# Reading an antibody interface on a bacterial AP2 domain-containing protein

The surface this antibody Fv covered on its target, a bacterial AP2 domain-containing protein, comprised an acid-rich helix face, the neighboring strands and a short loop. All structures and binding effects described here were computed, so they are plausible predictions rather than measurements.

Target: MATLEKNPPVHKIQNGRVQASIWEQTSEKGKFLSVTFKIGYQQQSEWKNGHSYQAHELDALIDTAIDAKEWMRQHRLSKAKAA

Starting Fv: VH: EVQLVESGGGLVQPGGSLRLSCAASGYTFSIFSIHWVRQAPGKGLEWVGMIRPSYGNTRFNPNFKDRFTISADTSKNTAYLQMNSLRAEDTAVYYCATRLEPNTAFDYWGQGTLVTVSS VL: DIQMTQSPSSLSASVGDRVTITCKSSQSLQLIDSDDNGLAWYQQKPGKAPKLLIYWASTLQSGVPSRFSGSGSGTDFTLTISSLQPEDFATYYCQQFYQTERTFGQGTKVEIK

In silico complex, binder last:
Amino acid sequence: MATLEKNPPVHKIQNGRVQASIWEQTSEKGKFLSVTFKIGYQQQSEWKNGHSYQAHELDALIDTAIDAKEWMRQHRLSKAKAA
Amino acid sequence: EVQLVESGGGLVQPGGSLRLSCAASGYTFSIFSIHWVRQAPGKGLEWVGMIRPSYGNTRFNPNFKDRFTISADTSKNTAYLQMNSLRAEDTAVYYCATRLEPNTAFDYWGQGTLVTVSS
Amino acid sequence: DIQMTQSPSSLSASVGDRVTITCKSSQSLQLIDSDDNGLAWYQQKPGKAPKLLIYWASTLQSGVPSRFSGSGSGTDFTLTISSLQPEDFATYYCQQFYQTERTFGQGTKVEIK
């Protein structure tokens, strides 16, 4: 059985129908952040999630990836300055 | 403190060009998007476009994409709005604005700079 | 593009009145698997830049008086001023930040009788 993620994401970022989830992970060398992406669309008032993108959806993905990267970098920088 | 200061507004004839500046201070300029928002006299707010300074990518209100460009110089902490082929309806106060948290509303605005397009 | 429609365009009220402004979007602003909605409210006084009041539809910006509140989800949103004060004479705008390409409502002018 594959192990499911045990904790909720520490942060979410969304542009249009593209959402990034940022996760805190633990390894032998300490804690680190990772990110996953999904694209959603509504069918009958329910969200359906996917991982394929049409060309016109790529700008939202790019925007969301940049925003996620900068959030992850800033949180690393904030902790370093506080230490 | 975070400050945004617009400059470069003035009187220009139809068909002319003008470059606006947005000088930023008090935060890490390269990280956060800079947005341009305009307001014609007596009218509402209209989003013009934005740039992510460290990446240089832009997004525009479709009404402006062929006449306006946005750029940034991270060494000067300054964003620019280049306006070409100006029309009377481009007369407005132009604001720059930013957000210090991704995907949120604009929590900092400049004071605005007036552009008047008149013959 | 997401269109934002405010109502009313203007209103007159007395100090102490409850004031309600509505904003409707042409599509849902609700985030995936979330109660969060990408909507903000701004106050603008003549000759000044807009000031952020509310974001995420209902979160009060730091330093904004508690008489201001936001509610709603999906496509229908409301700004409420529970007891109007003389300094609340201004124009109010809603704005979607669901997409990178922001749009604003046309504004609501609040005048004190």

Binder residues carry HC (heavy chain) or LC (light chain) and are numbered sequentially along each chain; unlabeled residues belong to the target. Each candidate was compared with the parent sequence, the best design up to that point.

## The heavy chain and the acidic helix

The first candidate, HC N103D, changed a CDR-H3 asparagine that rested against I13. The calculation disfavored it. The aspartate still reached I13 but brought negative charge near D67, probably causing repulsion.

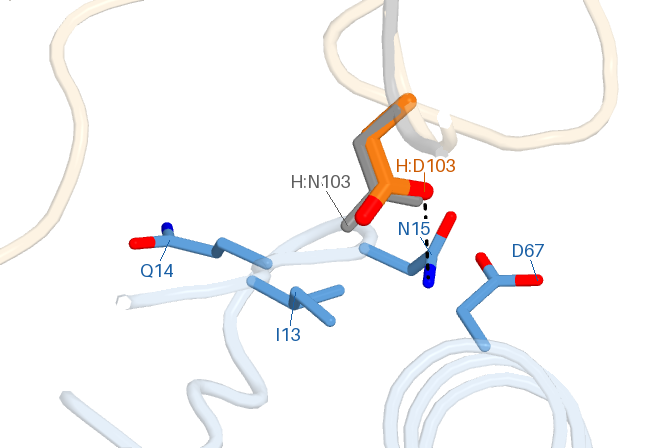
HC N103D is shown with I13, Q14, N15 and D67, the old side chain gray, the new one orange and the target blue. Only one of the repeated predictions is pictured each time, with dashes for its possible hydrogen bonds; a bond that most other predictions lack is treated as absent in the text.

Next came HC F32E, HC R52K and HC N103Y together. The original residues, respectively, grazed Q74, formed salt bridges with D63 and D67, and touched I13. This set was strongly disfavored. No reliable binding mode emerged, so the contacts could not identify a cause.

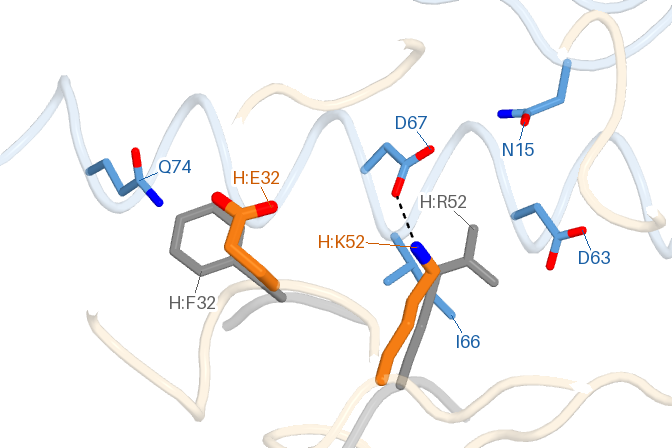
HC R52K and HC F32E appear with D63, I66, D67 and Q74.

## The light chain and the strands

LC L31I, LC I32R and LC Y98H were combined. The leucine had touched Q14, the isoleucine had nestled against G40 and W47 while its backbone bonded to Q14 and Q19, and the tyrosine had hydrogen-bonded to G16. The calculation strongly disfavored the trio. The complex could not be modelled dependably, leaving the reason open.

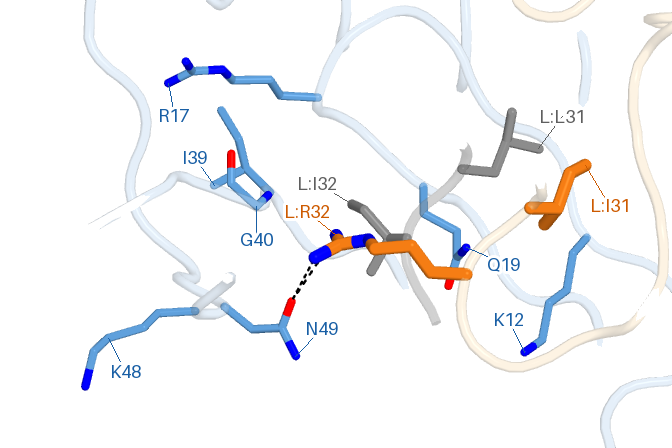
LC I32R and LC L31I appear with R17, Q19, G40 and N49.

LC L31G removed the CDR-L1 side chain that leaned on Q14, and was disfavored. The glycine backbone bonded to W47, but the Q14 contact vanished, as did a salt bridge between HC R59 and D59. Glycine may have loosened the loop.

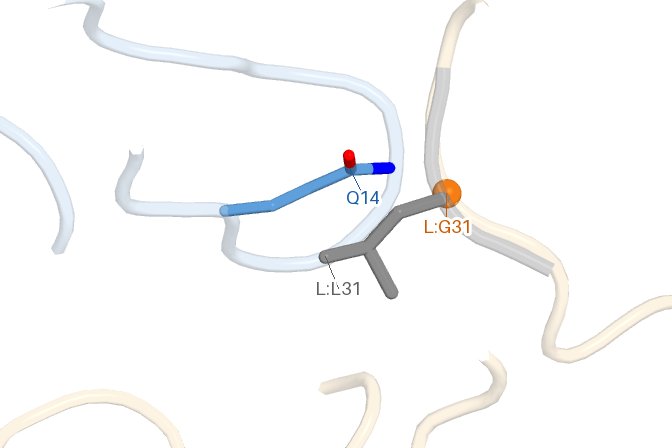
LC L31G is shown beside Q14.

## The edges of the site

HC S54R replaced a CDR-H2 serine that only brushed E70. The calculation favored it, and it entered the parent sequence. The arginine formed a salt bridge with E70, which apparently outweighed the like charge of nearby R73. HC N57 also gained contact with I66.

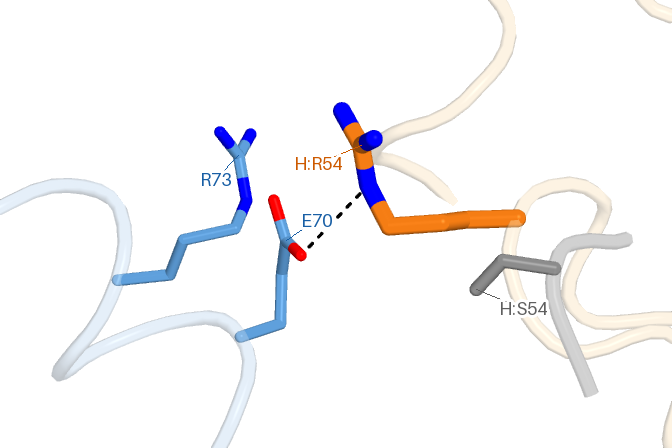
HC S54R is shown with E70 and R73.

LC I32P altered the residue whose backbone bonded to Q14 and Q19. It was heavily disfavored, and no trustworthy complex was obtained. Proline lacks an amide hydrogen and restricts the backbone, so it probably disrupted this pairing with the strands.

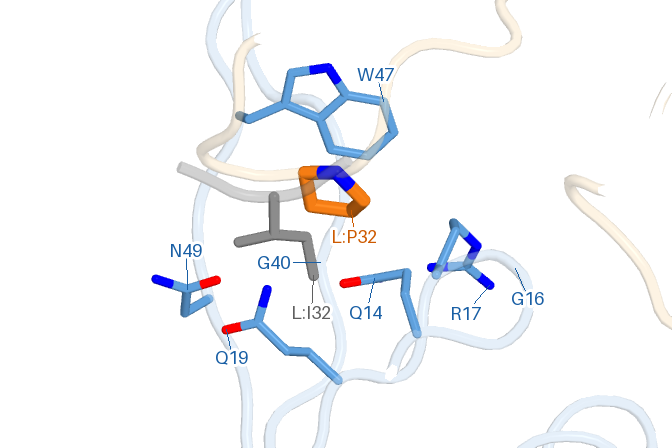
LC I32P appears with Q14, Q19, G40 and W47.

HC F29S changed a CDR-H1 phenylalanine that made no persistent contact with the target. This candidate was favored and became the parent sequence. The serine's backbone bonded to R73 and Q74, the HC S30 backbone bonded to Q74, and HC F32 settled against E70 and W71, while HC I31 lost contacts. Removing the ring likely let the loop lie differently along the helix.

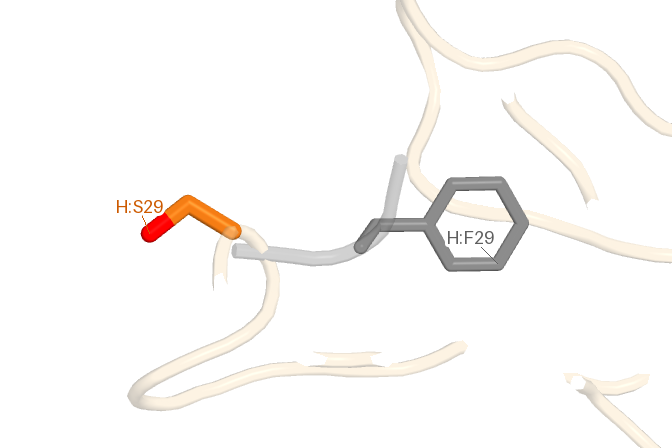
HC F29S is shown with the old binder laid onto the new pose, with no target residue close enough to draw.

LC F97Y added a hydroxyl to a CDR-L3 ring that stayed clear of the target. The calculation was indifferent, and the change was dropped. The tyrosine also stayed clear, and a new hydrogen bond from HC N103 to N15 brought no evident benefit.

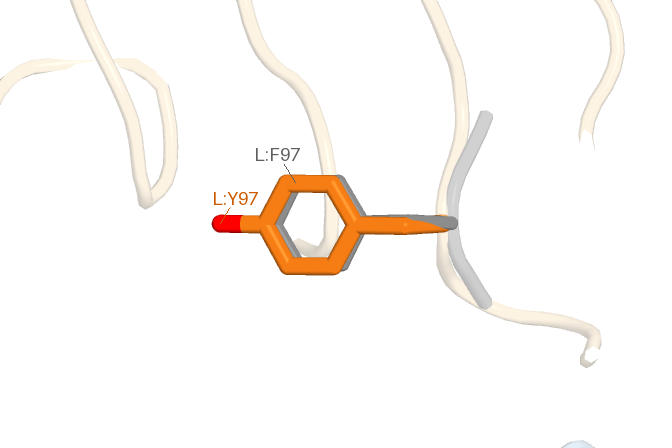
LC F97Y is shown, with no target residue near enough to draw.

## The strands and the G16 loop

LC L31I, LC I32Q and LC D33E changed the stretch that touched Q14, Q19, G40 and W47 and formed a salt bridge with K38. The result was neutral, so the parent sequence stood. The glutamine kept the Q14 backbone bond and W47 contact but lost Q19 and G40, while the glutamate held K38 and bonded to N49. Gains and losses may have balanced.

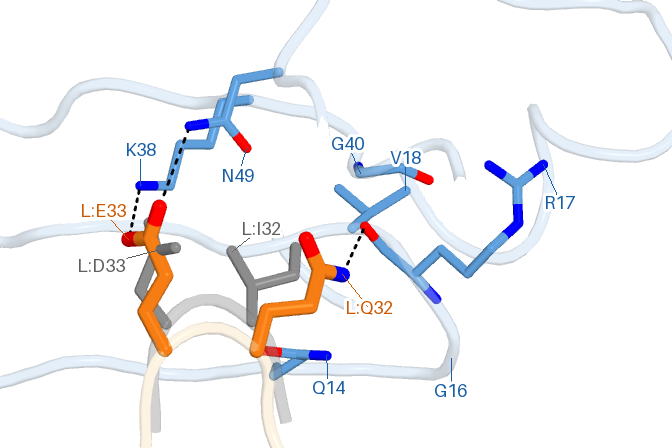
LC I32Q and LC D33E appear with Q14, K38, G40 and N49.

HC N57F, HC E101F and LC Y98N replaced residues that, in turn, touched I66, skimmed H11 and W71, and gripped G16. The calculation disfavored them. The new rings reached I62 and I66, and I13 and W71, but the asparagine kept only the backbone pairing with G16. Losing the tyrosine's hold, or burying too much bulk, could have been responsible.

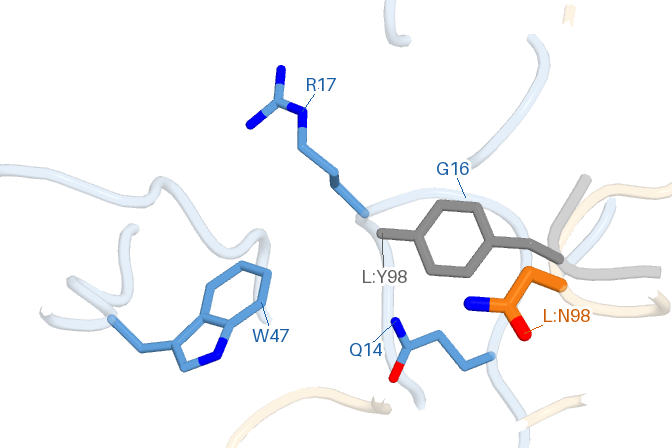
LC Y98N appears with Q14, G16, R17 and W47.

Another candidate joined HC Y55R, HC P102F and LC Y98H. The HC tyrosine had covered I66 and K69 and bonded to E70, the proline had fitted against I13, D67 and W71, and the LC tyrosine had held G16. It was disfavored. Histidine preserved the G16 contacts, but arginine retained only I66, and phenylalanine shifted to H11 and I13. The weakened helix contact was a plausible cause.

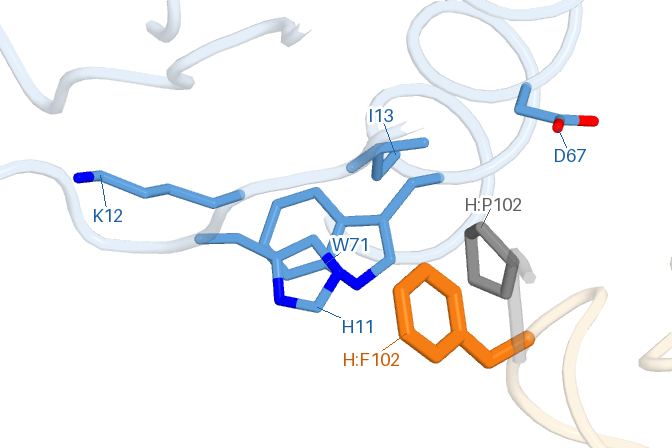
HC P102F appears with H11, I13, D67 and W71.

LC I32H put a ring in place of the isoleucine lying against Q14, Q19, G40 and W47. It was neither favored nor disfavored, and was not kept. Histidine preserved the backbone bonds, touched K38, G40 and W47, and bonded to N49, suggesting some freedom in side chain here.

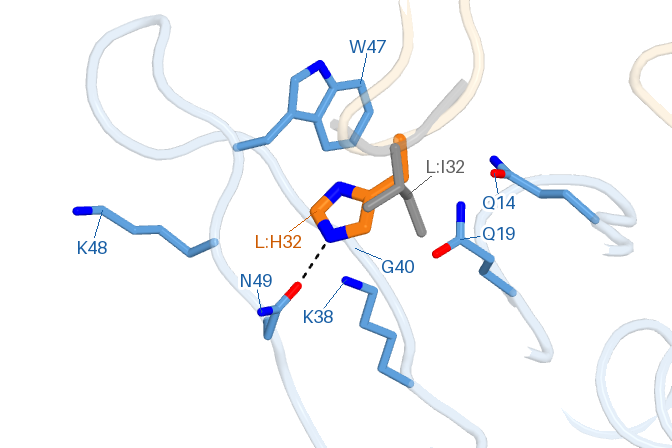
LC I32H appears with Q14, Q19, K38, W47 and N49.

## The helix face and its flanks

HC F32Y, HC R52Y and HC R99P came together. The phenylalanine had lain along D67, E70, W71 and Q74; both arginines had formed salt bridges with D67, and HC R52 also with D63. The calculation favored this set, making it the parent sequence. HC Y32 added a hydrogen bond to Q74, HC Y52 covered D63, I66 and D67 and bonded to D67, and the proline made no lasting contact. Ring packing with hydrogen bonding may have compensated for the salt bridges, though no change was isolated.

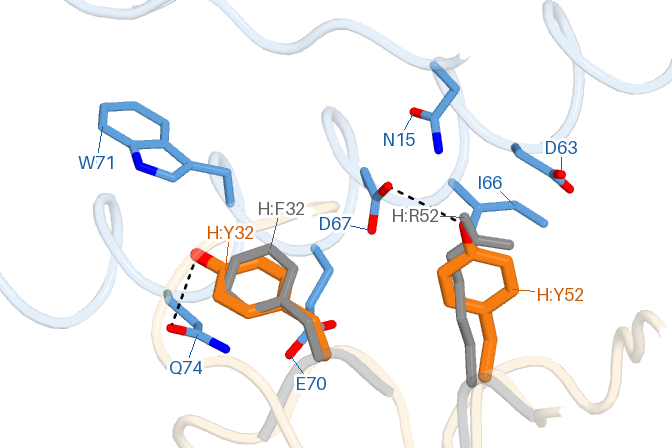
HC F32Y and HC R52Y appear with D63, I66, D67, W71 and Q74.

HC S30H, HC Y32R and LC L31F altered, respectively, a backbone bond partner of Q74, the ring against E70, W71 and Q74, and a Q14 contact. This combination was disfavored. The histidine merely grazed Q74, the arginine lost W71, and although the phenylalanine still touched Q14, LC I32 no longer did. Any of these losses might have contributed.

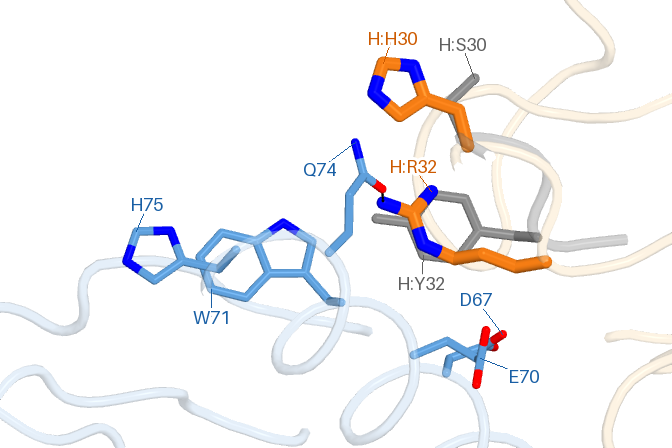
HC Y32R and HC S30H appear with E70, W71 and Q74.

HC Y52R, HC N57Q and LC Q99D changed the tyrosine bonded to D67, an asparagine touching I66 and a glutamine brushing G16. The calculation showed no clear preference, and the parent sequence remained. Arginine restored the D63 and D67 salt bridges, glutamine bonded to D63, and aspartate remained peripheral. Either tyrosine or arginine therefore seemed workable at HC 52.

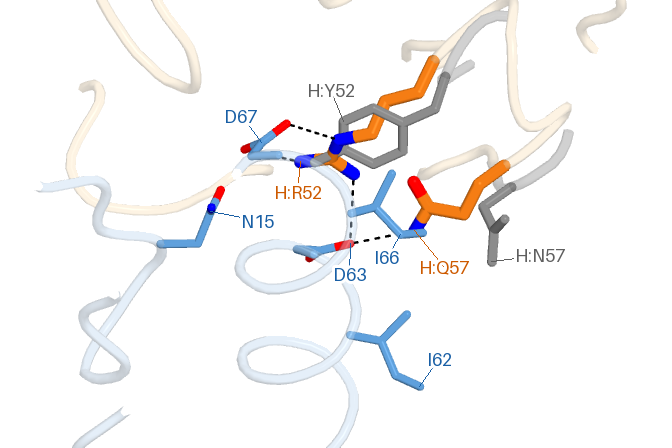
HC Y52R and HC N57Q appear with D63, I66 and D67.

LC T100Y enlarged a CDR-L3 threonine that hydrogen-bonded to both N15 and D63. The calculation disfavored it. Only a backbone bond to N15 was left, so the ring was probably too long to bridge strand and helix.

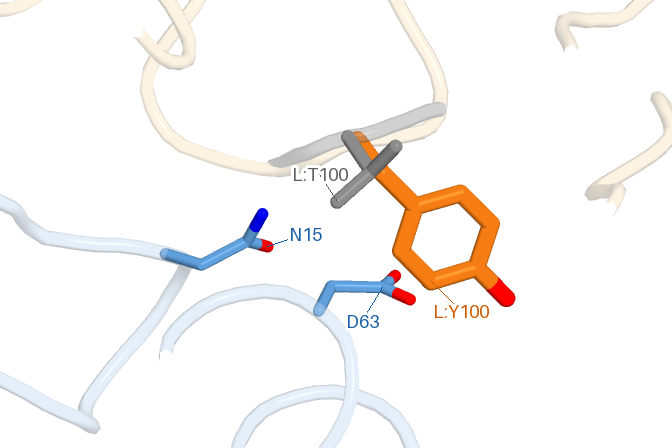
LC T100Y is shown with N15 and D63.

HC Y52V, HC Y55D and LC I32M replaced the tyrosines bonded to D67 and E70 and the isoleucine against the strands. They were strongly disfavored. Methionine kept the strand contacts and added V18, but valine reached only I66, and aspartate paired with K69 while sitting near E70. Lost helix coverage and charge repulsion were the likelier causes.

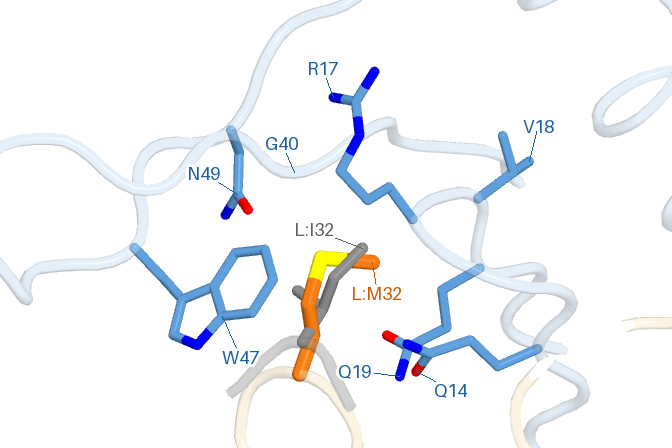
LC I32M appears with Q14, V18, Q19, G40 and W47.

## What the target wants from a binder

The best design carried HC F29S, HC F32Y, HC R52Y, HC S54R and HC R99P, with the light chain unchanged. The calculation strongly favored it over the start and modelled its interface with confidence.

Final Fv: VH: EVQLVESGGGLVQPGGSLRLSCAASGYTSSIYSIHWVRQAPGKGLEWVGMIYPRYGNTRFNPNFKDRFTISADTSKNTAYLQMNSLRAEDTAVYYCATPLEPNTAFDYWGQGTLVTVSS VL: DIQMTQSPSSLSASVGDRVTITCKSSQSLQLIDSDDNGLAWYQQKPGKAPKLLIYWASTLQSGVPSRFSGSGSGTDFTLTISSLQPEDFATYYCQQFYQTERTFGQGTKVEIK

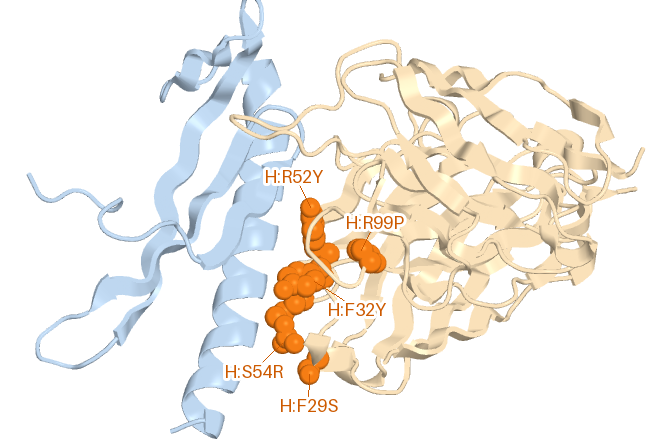
The final complex shows the target in pale blue, the binder in pale orange and the side chains that differ from the start as orange spheres.

Along the helix, the predictions favored side chains that both covered the surface and bonded to it: tyrosines at HC 32 and HC 55, and tyrosine or arginine at HC 52. Arginine at HC 54 suited E70, and HC R59 paired with D59 and D63. A small serine at HC 29 accompanied backbone bonds to the helix end, while HC P102 fitted against I13, D67 and W71.

On the strands, they favored an aliphatic side chain at LC 31, a backbone free to hydrogen-bond at LC 32 and an acid at LC 33 facing K38. LC Y98 held G16, and the compact, polar LC T100 linked N15 with D63.

The predictions argued against acid beside D67 and probably E70, glycine at LC 31, proline at LC 32 and a bulky ring at LC 100.